Designing a minibinder for a Burkholderia helix-turn-helix transcriptional regulator

Target sequence: LAPLRRPSPAPLRRPATTFHHHFRQLTGMSPLQYQKWIRLNEARRLMLAERLDAASAAFRVGYASPTQFNREYSRLFGNSPRRDIDSLRGGADVALSIVASY

Starting binder: MSEKEEIERLLKEIKELLEEALREIKEKRLYDYAPELIQQIRIAIRLQRFVKRKRREERKGKKVKEEEIEGKLEILEFRKAHMKRFLKKLKRE

This is the structural model for those sequences.
């Protein structure tokens, strides 16, 4: 189980439409997509740091289905887990260069 | 202090947290966190663009509802808290 690293999602109940609208405007994601994004980022980190395969990383972060994990990963990150990790490892200097330029 | 000024303050704080996270990643060579930081930076840029657009609309006399402003503040506080936790994780590495 990945530890929760984000703040508590909702202090008090609010109209869902208004909150979702502002959340999407400000983050580019629905609140549900944001929660998945946090989980998917931890899976990516595990694959990079611990060299877990995609199915193992999926289970570690709470997906019951590697097929669903692959679909959601691709939707949010733009690539399959395998392609994404291959790109990040093959372009370690690129990732470093991007971080350095900020 | 106006709520507009509080929005600006929160954006500055989020930027400062991102800059500190970037320093932690570089100094400790925590590059497995770099893709996540890049995504956090993209969200911060989106926030800046949104606030800039709303500022332009206010200068043209468009009214801004209090509920809209309060909703934005809530989400900015949420983003700041998330960035604080992310930075804390990096510092513990």
């Amino acid at each position: 189980l990945a530890p929760l690293r984000r703040p508590s999602p909702a202090p008090l109940r609010r109209p869902a439409t208004t909150f979702h609208h502002h959340f999407r405007q400000l983050t580019g994601m629905s609140p549900l997509q944001y929660q998945k994004w946090i989980r998917l980022n931890e899976a990516r980190r595990l694959m990079l740091a611990e060299r877990l395969d995609a199915a193992s990383a999926a289970f570690r972060v709470g997906y019951a289905s590697p097929t669903q994990f692959n679909r959601e990963y691709s939707r949010l990150f733009g690539n399959s887990p395998r392609r994404d990790i291959d790109s990040l490892r093959g372009g370690a200097d690129v990732a470093l260069s991007i971080v350095a330029s900020y | 202090m106006s709520e507009k000024e509080e929005i600006e303050r929160l954006l500055k704080e989020i930027k400062e947290l991102l800059e500190e996270a970037l320093r932690e990643i570089k100094e400790k060579r925590l590059y497995d966190y770099a893709p996540e930081l890049i995504q956090q930076i993209r969200i911060a840029i989106r926030l800046q663009r949104f606030v800039k657009r709303k500022r332009r609309e206010e200068r043209k006399g468009k009214k801004v509802k209090e509920e809209e402003i309060e909703g934005k503040l809530e989400i900015l506080e949420f983003r700041k808290a998330h960035m604080k936790r992310f930075l804390k994780k990096l510092k513990r590495e």

Every structure and binding outcome described here is a computed prediction, and none has been measured.

Problem: What does Tyr33Gly/Pro35Ala/Phe50Leu, in helix 2, do to the starting binder, our first incumbent?

Solution: It brings a large predicted loss, and the complex can no longer be modelled reliably. In the incumbent, Tyr33 lies against target Arg45, Pro35 against target Arg44 and Leu88, and Phe50 against target Gln25 and Leu26. Shrinking them together may remove too much contact surface.

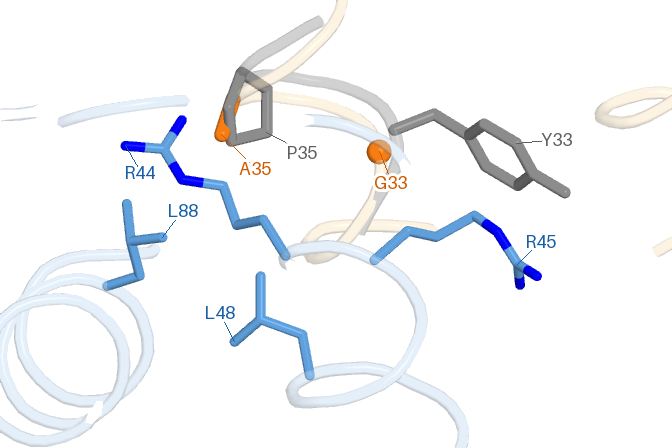
Pro35Ala and Tyr33Gly near target Arg44, Arg45, Leu48 and Leu88, with old side chains gray, new ones orange and target residues blue. Each close-up shows one of several predicted models, with close polar atoms joined by dashes; the discussion ignores those that don't recur across predictions.

Problem: How does Leu22Phe/Asp32Asn, in helices 1 and 2, fare?

Solution: It is predicted to weaken binding sharply, leaving the binder's placement uncertain. Leu22 touches target Val99, where a larger ring might not fit. Asp32 forms a salt bridge with target Arg45, which neutral asparagine cannot do. Their effects cannot be separated.

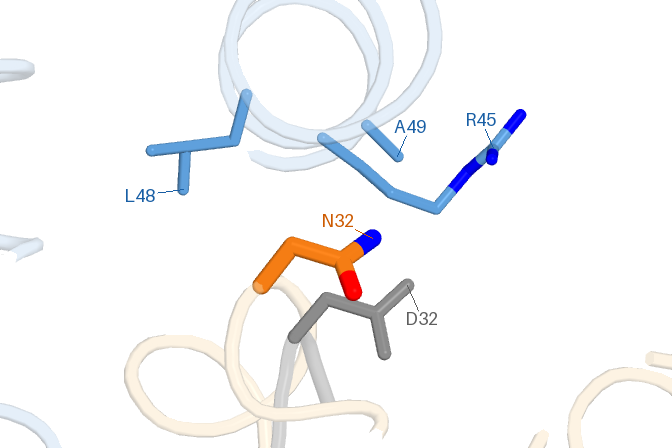
Asp32Asn beside target Arg45, Leu48 and Ala49.

Problem: What follows from Gln39Ala/Arg85Glu, in helices 2 and 3?

Solution: The pair is expected to hurt. Gln39 hydrogen-bonds to target Trp37 and Asn41 and touches Phe77, while alanine keeps only a contact with Trp37. Position 85 makes no lasting contact in either form, but its charge reverses, so the missing hydrogen bonds need not be the cause.

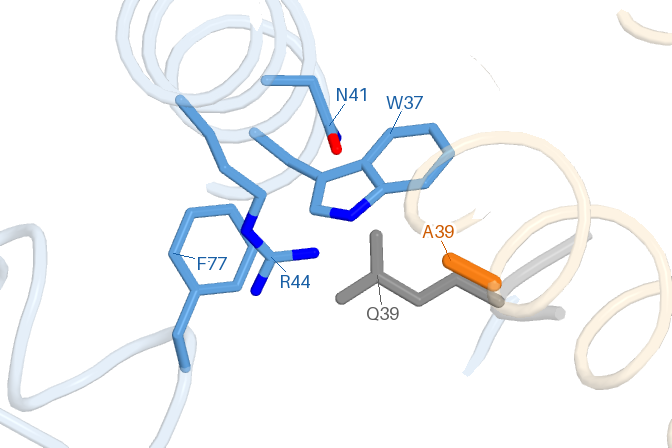
Gln39Ala with target Trp37, Asn41, Arg44 and Phe77.

Problem: Does Lys26Leu/Glu68Thr/Arg85Tyr, in helices 1 and 3, change the prediction?

Solution: Yes, to a large predicted loss, with no dependable model of the complex. Lys26 rests against target Ala100 and Glu68 against target His22. Shorter side chains might not reach these partners, and threonine suits helices less well than glutamate.

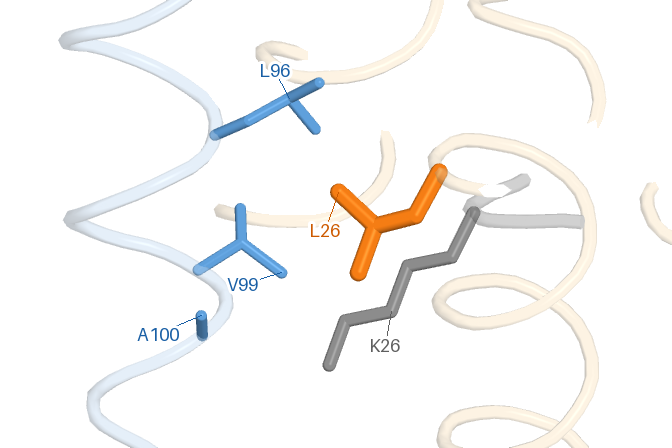
Lys26Leu near target Leu96, Val99 and Ala100.

Problem: What happens with Arg79Asn/Arg85Val/Arg92Trp, all in helix 3?

Solution: Binding is predicted to weaken greatly, and the docking becomes unreliable. Of these arginines, only Arg79 steadily meets the target, lying against Tyr34 and hydrogen-bonding to it. Asparagine may be too short to cover that ring, though the other mutations could also contribute.

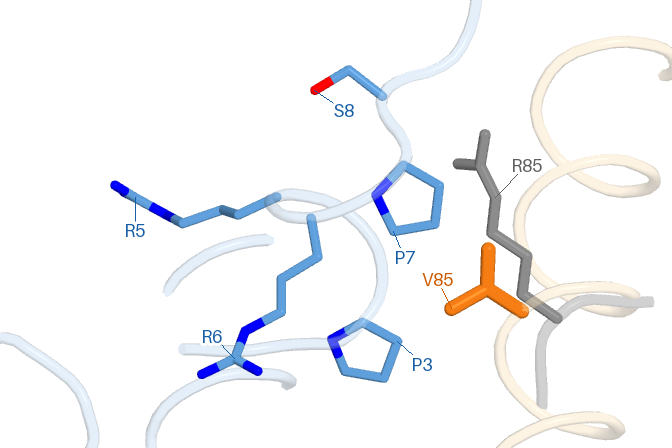
Arg85Val with target Pro3, Arg5, Arg6, Pro7 and Ser8.

Problem: What is the effect of Lys15Arg, in helix 1?

Solution: Predicted binding is essentially unchanged. The charge is preserved, and neither side chain holds on to the target. Binder Ile38 merely trades target Ile98 for Ala95. The incumbent stays.

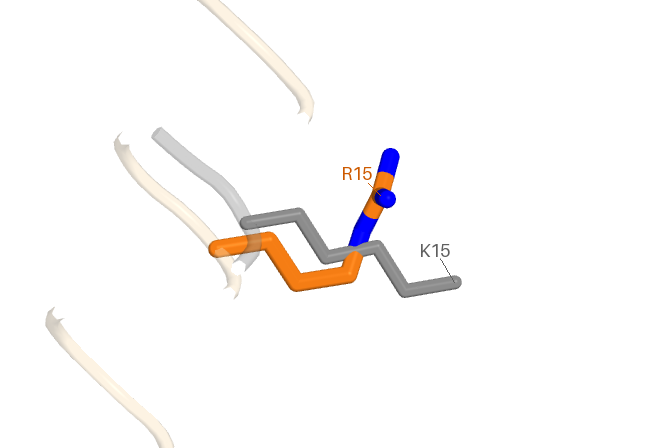
Lys15Arg, with no target residue near enough to draw.

Problem: How does Leu22Phe/Pro35Ser, in helices 1 and 2, compare with the incumbent?

Solution: The predicted loss is large, and no convincing complex emerges. Phenylalanine again replaces the leucine beside target Val99, while polar serine replaces the proline ring against target Arg44 and Leu88. Crowding or lost nonpolar contact could each be responsible.

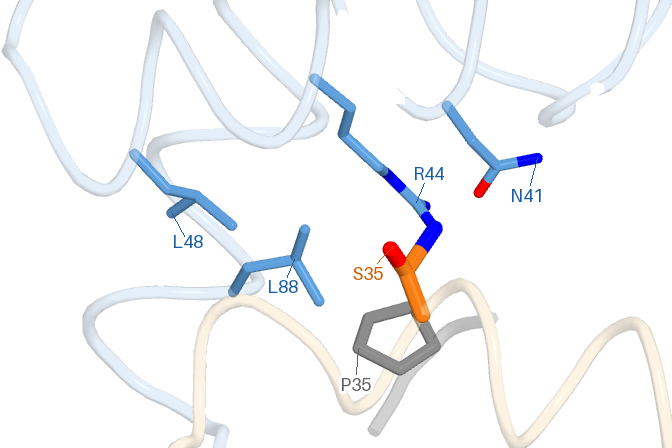
Pro35Ser among target Asn41, Arg44, Leu48 and Leu88.

Problem: What about Lys26Met/Glu68Thr/Lys89Tyr, in helices 1 and 3?

Solution: These mutations are expected to hurt badly, and the binding mode becomes uncertain. Besides altering the residues facing target Ala100 and His22, they remove the charge behind the Lys89 salt bridge to target Glu42. Glu68Thr has now appeared twice in large losses, though never alone.

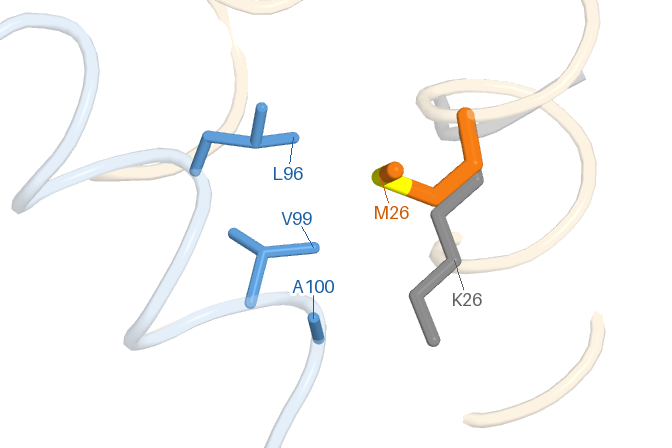
Lys26Met, laid onto the earlier design's pose, near target Leu96, Val99 and Ala100.

Problem: How does helix 2 respond to Gln39Met/Ile41Leu/Arg46Gly?

Solution: A large loss is predicted, without a trustworthy placement. Gln39 meets target Trp37 and Asn41, and Ile41 meets target Tyr102. Arg46 hydrogen-bonds to the backbone of target Arg24 and Gln25 and stretches along Leu26, Thr27 and Gly28. Glycine can replace none of that, making Arg46Gly a plausible but unproven cause.

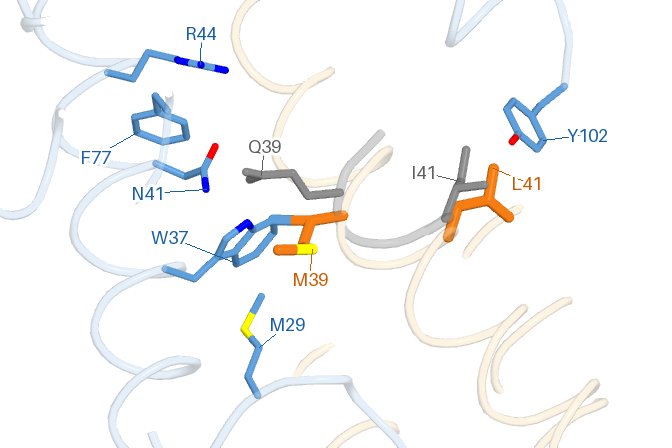
Gln39Met and Ile41Leu near target Trp37, Asn41, Phe77 and Tyr102.

Problem: What does Ile75Val do in helix 3?

Solution: It is predicted to strengthen binding, and this design becomes the incumbent. Valine keeps isoleucine's contacts with target Phe19, His22, Phe23 and Leu26, while binder Asp32 slips off target Leu48. The contacts do not explain the gain, though a side chain one carbon smaller may fit this largely hydrophobic patch more easily.

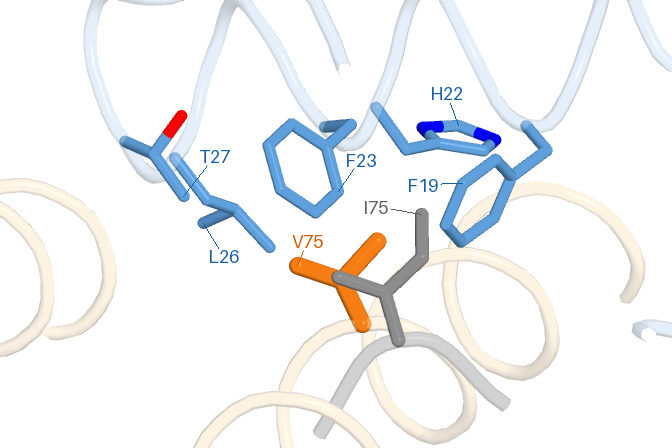
Ile75Val against target Phe19, His22, Phe23 and Leu26.

Problem: What comes of Glu36Lys/Ile41Phe, in helix 2?

Solution: Predicted binding weakens severely, and the model cannot place the binder with confidence. Glu36 touches target Asn41, and Ile41 touches target Tyr102. Lysine may be unwelcome near the target's arginines, or phenylalanine may be too bulky.

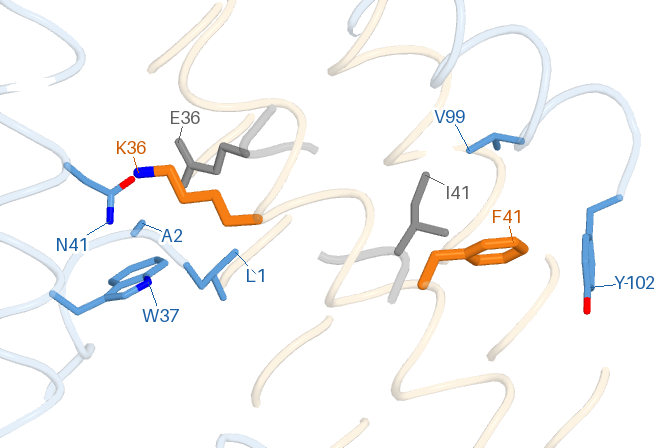
Glu36Lys and Ile41Phe with target Trp37, Asn41, Val99 and Tyr102.

Problem: How does Glu19Lys/Asp32Ala/Arg79Tyr, spanning all three helices, fare?

Solution: It gives a predicted gain, and all three mutations are carried forward. Ala32 gives up the salt bridge to target Arg45 but still touches it and Ala49, and adds Leu48. Tyr79 stays against target Tyr34 without arginine's hydrogen bond. Position 19 has no steady partner either way. Binder Ile43 also reaches target Tyr34, and binder Phe78 reaches target Phe19. Nonpolar contact seems to compensate for the lost polar bonds, though no single mutation can be credited.

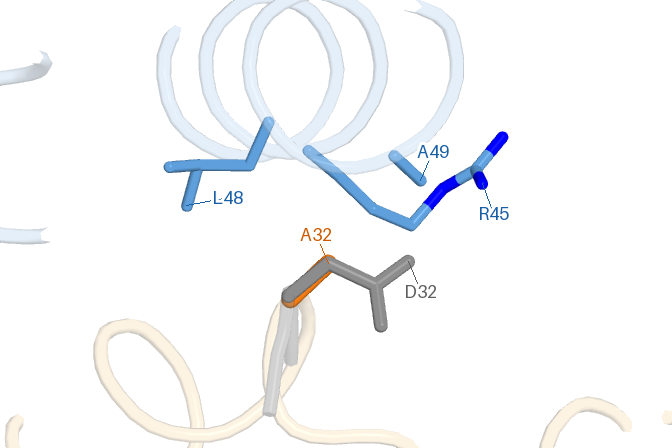
Asp32Ala beside target Arg45, Leu48 and Ala49.

Problem: What is the result of Phe50His/Gly71Ala, in helices 2 and 3?

Solution: The prediction hardly moves, so the incumbent remains. Histidine covers target Gln25 and Leu26 as phenylalanine does, Ala71 firms up a marginal contact with target His22, and binder Ile45 gains target Tyr102. However, binder Ile43 leaves target Tyr34, and binder Lys72 loses its hydrogen bonds to target His22 and Gln25. These changes may cancel.

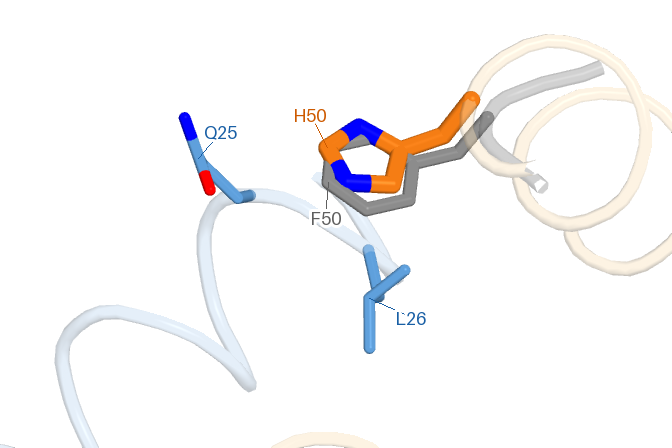
Phe50His next to target Gln25 and Leu26.

Problem: Does Glu67Asn, in helix 3, matter?

Solution: It makes no clear difference to predicted binding and is not kept. Glutamate only grazes target His22, and asparagine only grazes His22 and Arg14, suggesting a position at the fringe of the interface.

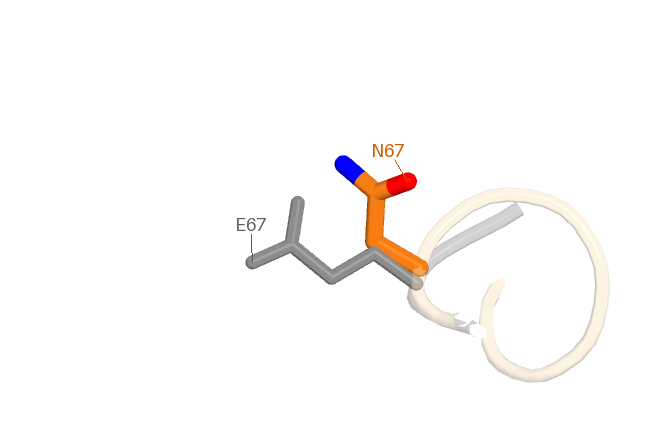
Glu67Asn, with no target residue close enough to show.

Problem: What does Glu36Phe/Glu74Arg/His82Arg do across helices 2 and 3?

Solution: It is expected to hurt considerably. Phe36 adds target Trp37 to its Asn41 contact, but Arg74 nearly loses target Phe19. Arg82 still meets target Tyr34 and Ile38, without histidine's hydrogen bond to Tyr34. Binder Pro35 leaves target Leu88, and binder Gln39 stops hydrogen-bonding to target Trp37 and Asn41. The added bulk and positive charge may unsettle the helices against this arginine-rich target.

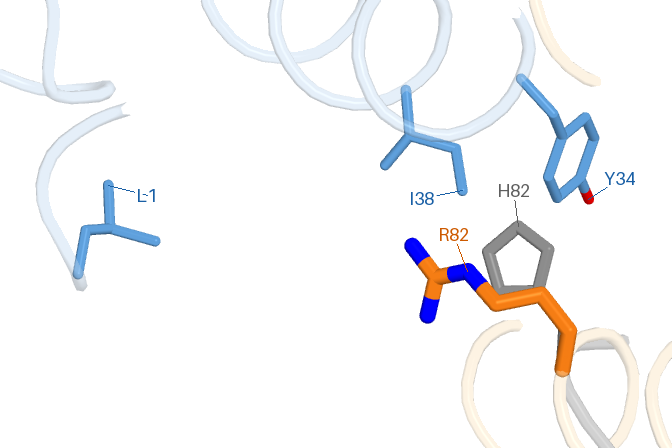
His82Arg with target Leu1, Tyr34 and Ile38.

Problem: How does Tyr33Leu/Pro35Glu/Glu68Ser, in helices 2 and 3, turn out?

Solution: The outcome is a large predicted loss, with no reliable bound structure. The design removes the aromatic ring beside target Arg45, puts a charge where proline meets target Leu88, and shortens the side chain facing target His22. Any of these could be costly.

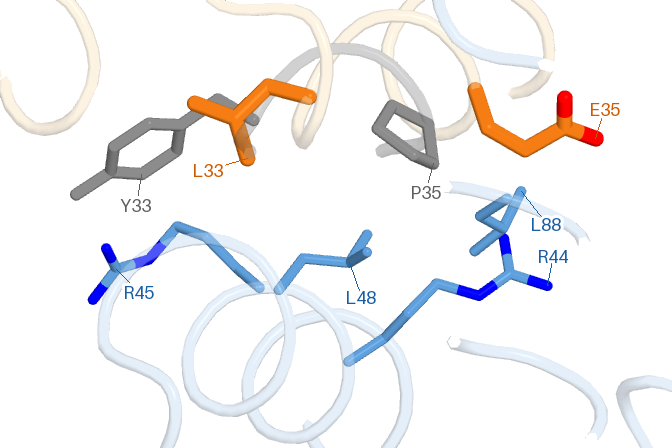
Pro35Glu and Tyr33Leu near target Arg44, Arg45, Leu48 and Leu88.

Problem: What happens with Gln39Gly, in helix 2?

Solution: It is expected to help, and joins the incumbent. Glutamine hydrogen-bonds to target Trp37, Asn41 and Arg44, whereas glycine just brushes Trp37. Binder Ala32 also loses target Leu48. These contacts do not account for a gain, though the extra room might let the helix settle better. The earlier predicted loss with Gln39Ala may therefore owe more to Arg85Glu.

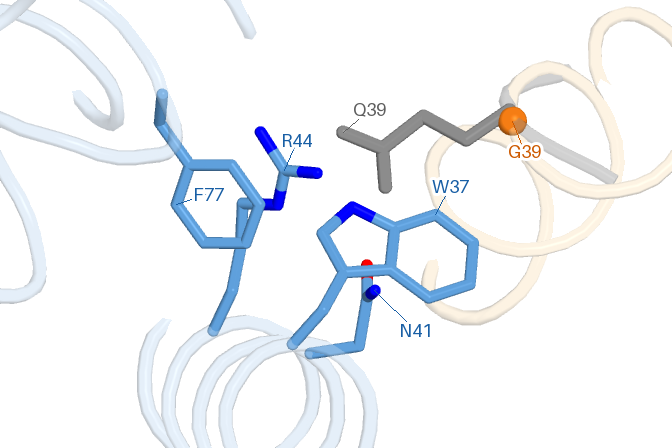
Gln39Gly with target Trp37, Asn41, Arg44 and Phe77.

Problem: What is the effect of Leu22Gly/Ala34Leu, in helices 1 and 2?

Solution: The pair is predicted to strengthen binding and is kept. Leu22 touches target Val99 and Tyr102, while glycine scarcely reaches Val99. Conversely, Ala34 only skims Val99, while leucine sits against target Ala95 and Leu96. Binder Lys15 and Leu18 now meet target Tyr102, and binder Ala32 regains target Leu48. Redistributing the bulk may suit this hydrophobic target helix, but neither mutation is tested alone.

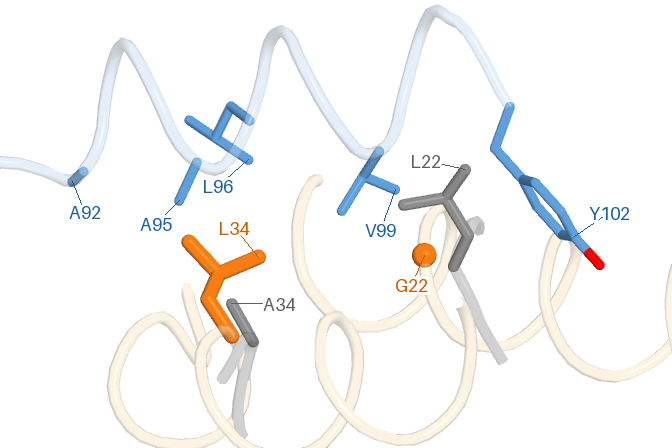
Ala34Leu and Leu22Gly along target Ala92, Ala95, Leu96, Val99 and Tyr102.

This last incumbent is the best design overall, with a confidently modelled interface and a large predicted gain over the start. It carries Glu19Lys/Leu22Gly/Asp32Ala/Ala34Leu/Gln39Gly/Ile75Val/Arg79Tyr.

Final binder: MSEKEEIERLLKEIKELLKEAGREIKEKRLYAYLPELIGQIRIAIRLQRFVKRKRREERKGKKVKEEEIEGKLEVLEFYKAHMKRFLKKLKRE

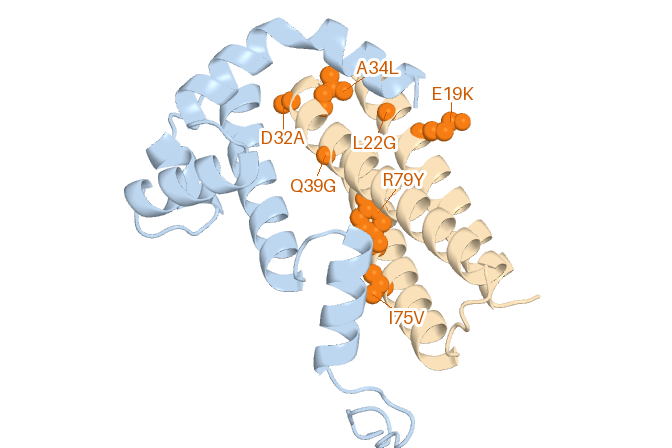
The final complex, with the target pale blue, the binder pale orange and side chains that differ from the start as orange spheres.

The predictions favor close-fitting nonpolar contact. Binder Val75 and Phe78 cover target Phe19 and Phe23, while binder Leu34, Ile38 and Ile41 line the target helix from Ala95 to Tyr102. Binder Ile43, Tyr79 and His82 gather around target Tyr34, and binder Ala32, Tyr33 and Pro35 cover target Arg44, Arg45 and Leu48. Small side chains are favored at binder positions 22, 32 and 39, although only Gly39 is tested alone.

The polar contacts that remain include binder Arg46 with the target backbone around Leu26, binder Glu74 with target Arg14, and binder Lys89 with target Glu42. The predictions argue against phenylalanine at binder position 22 and against replacing binder Tyr33, Pro35, Glu36, Ile41, Arg46 or Glu68, with the caution that each of these changes comes only in combination with others.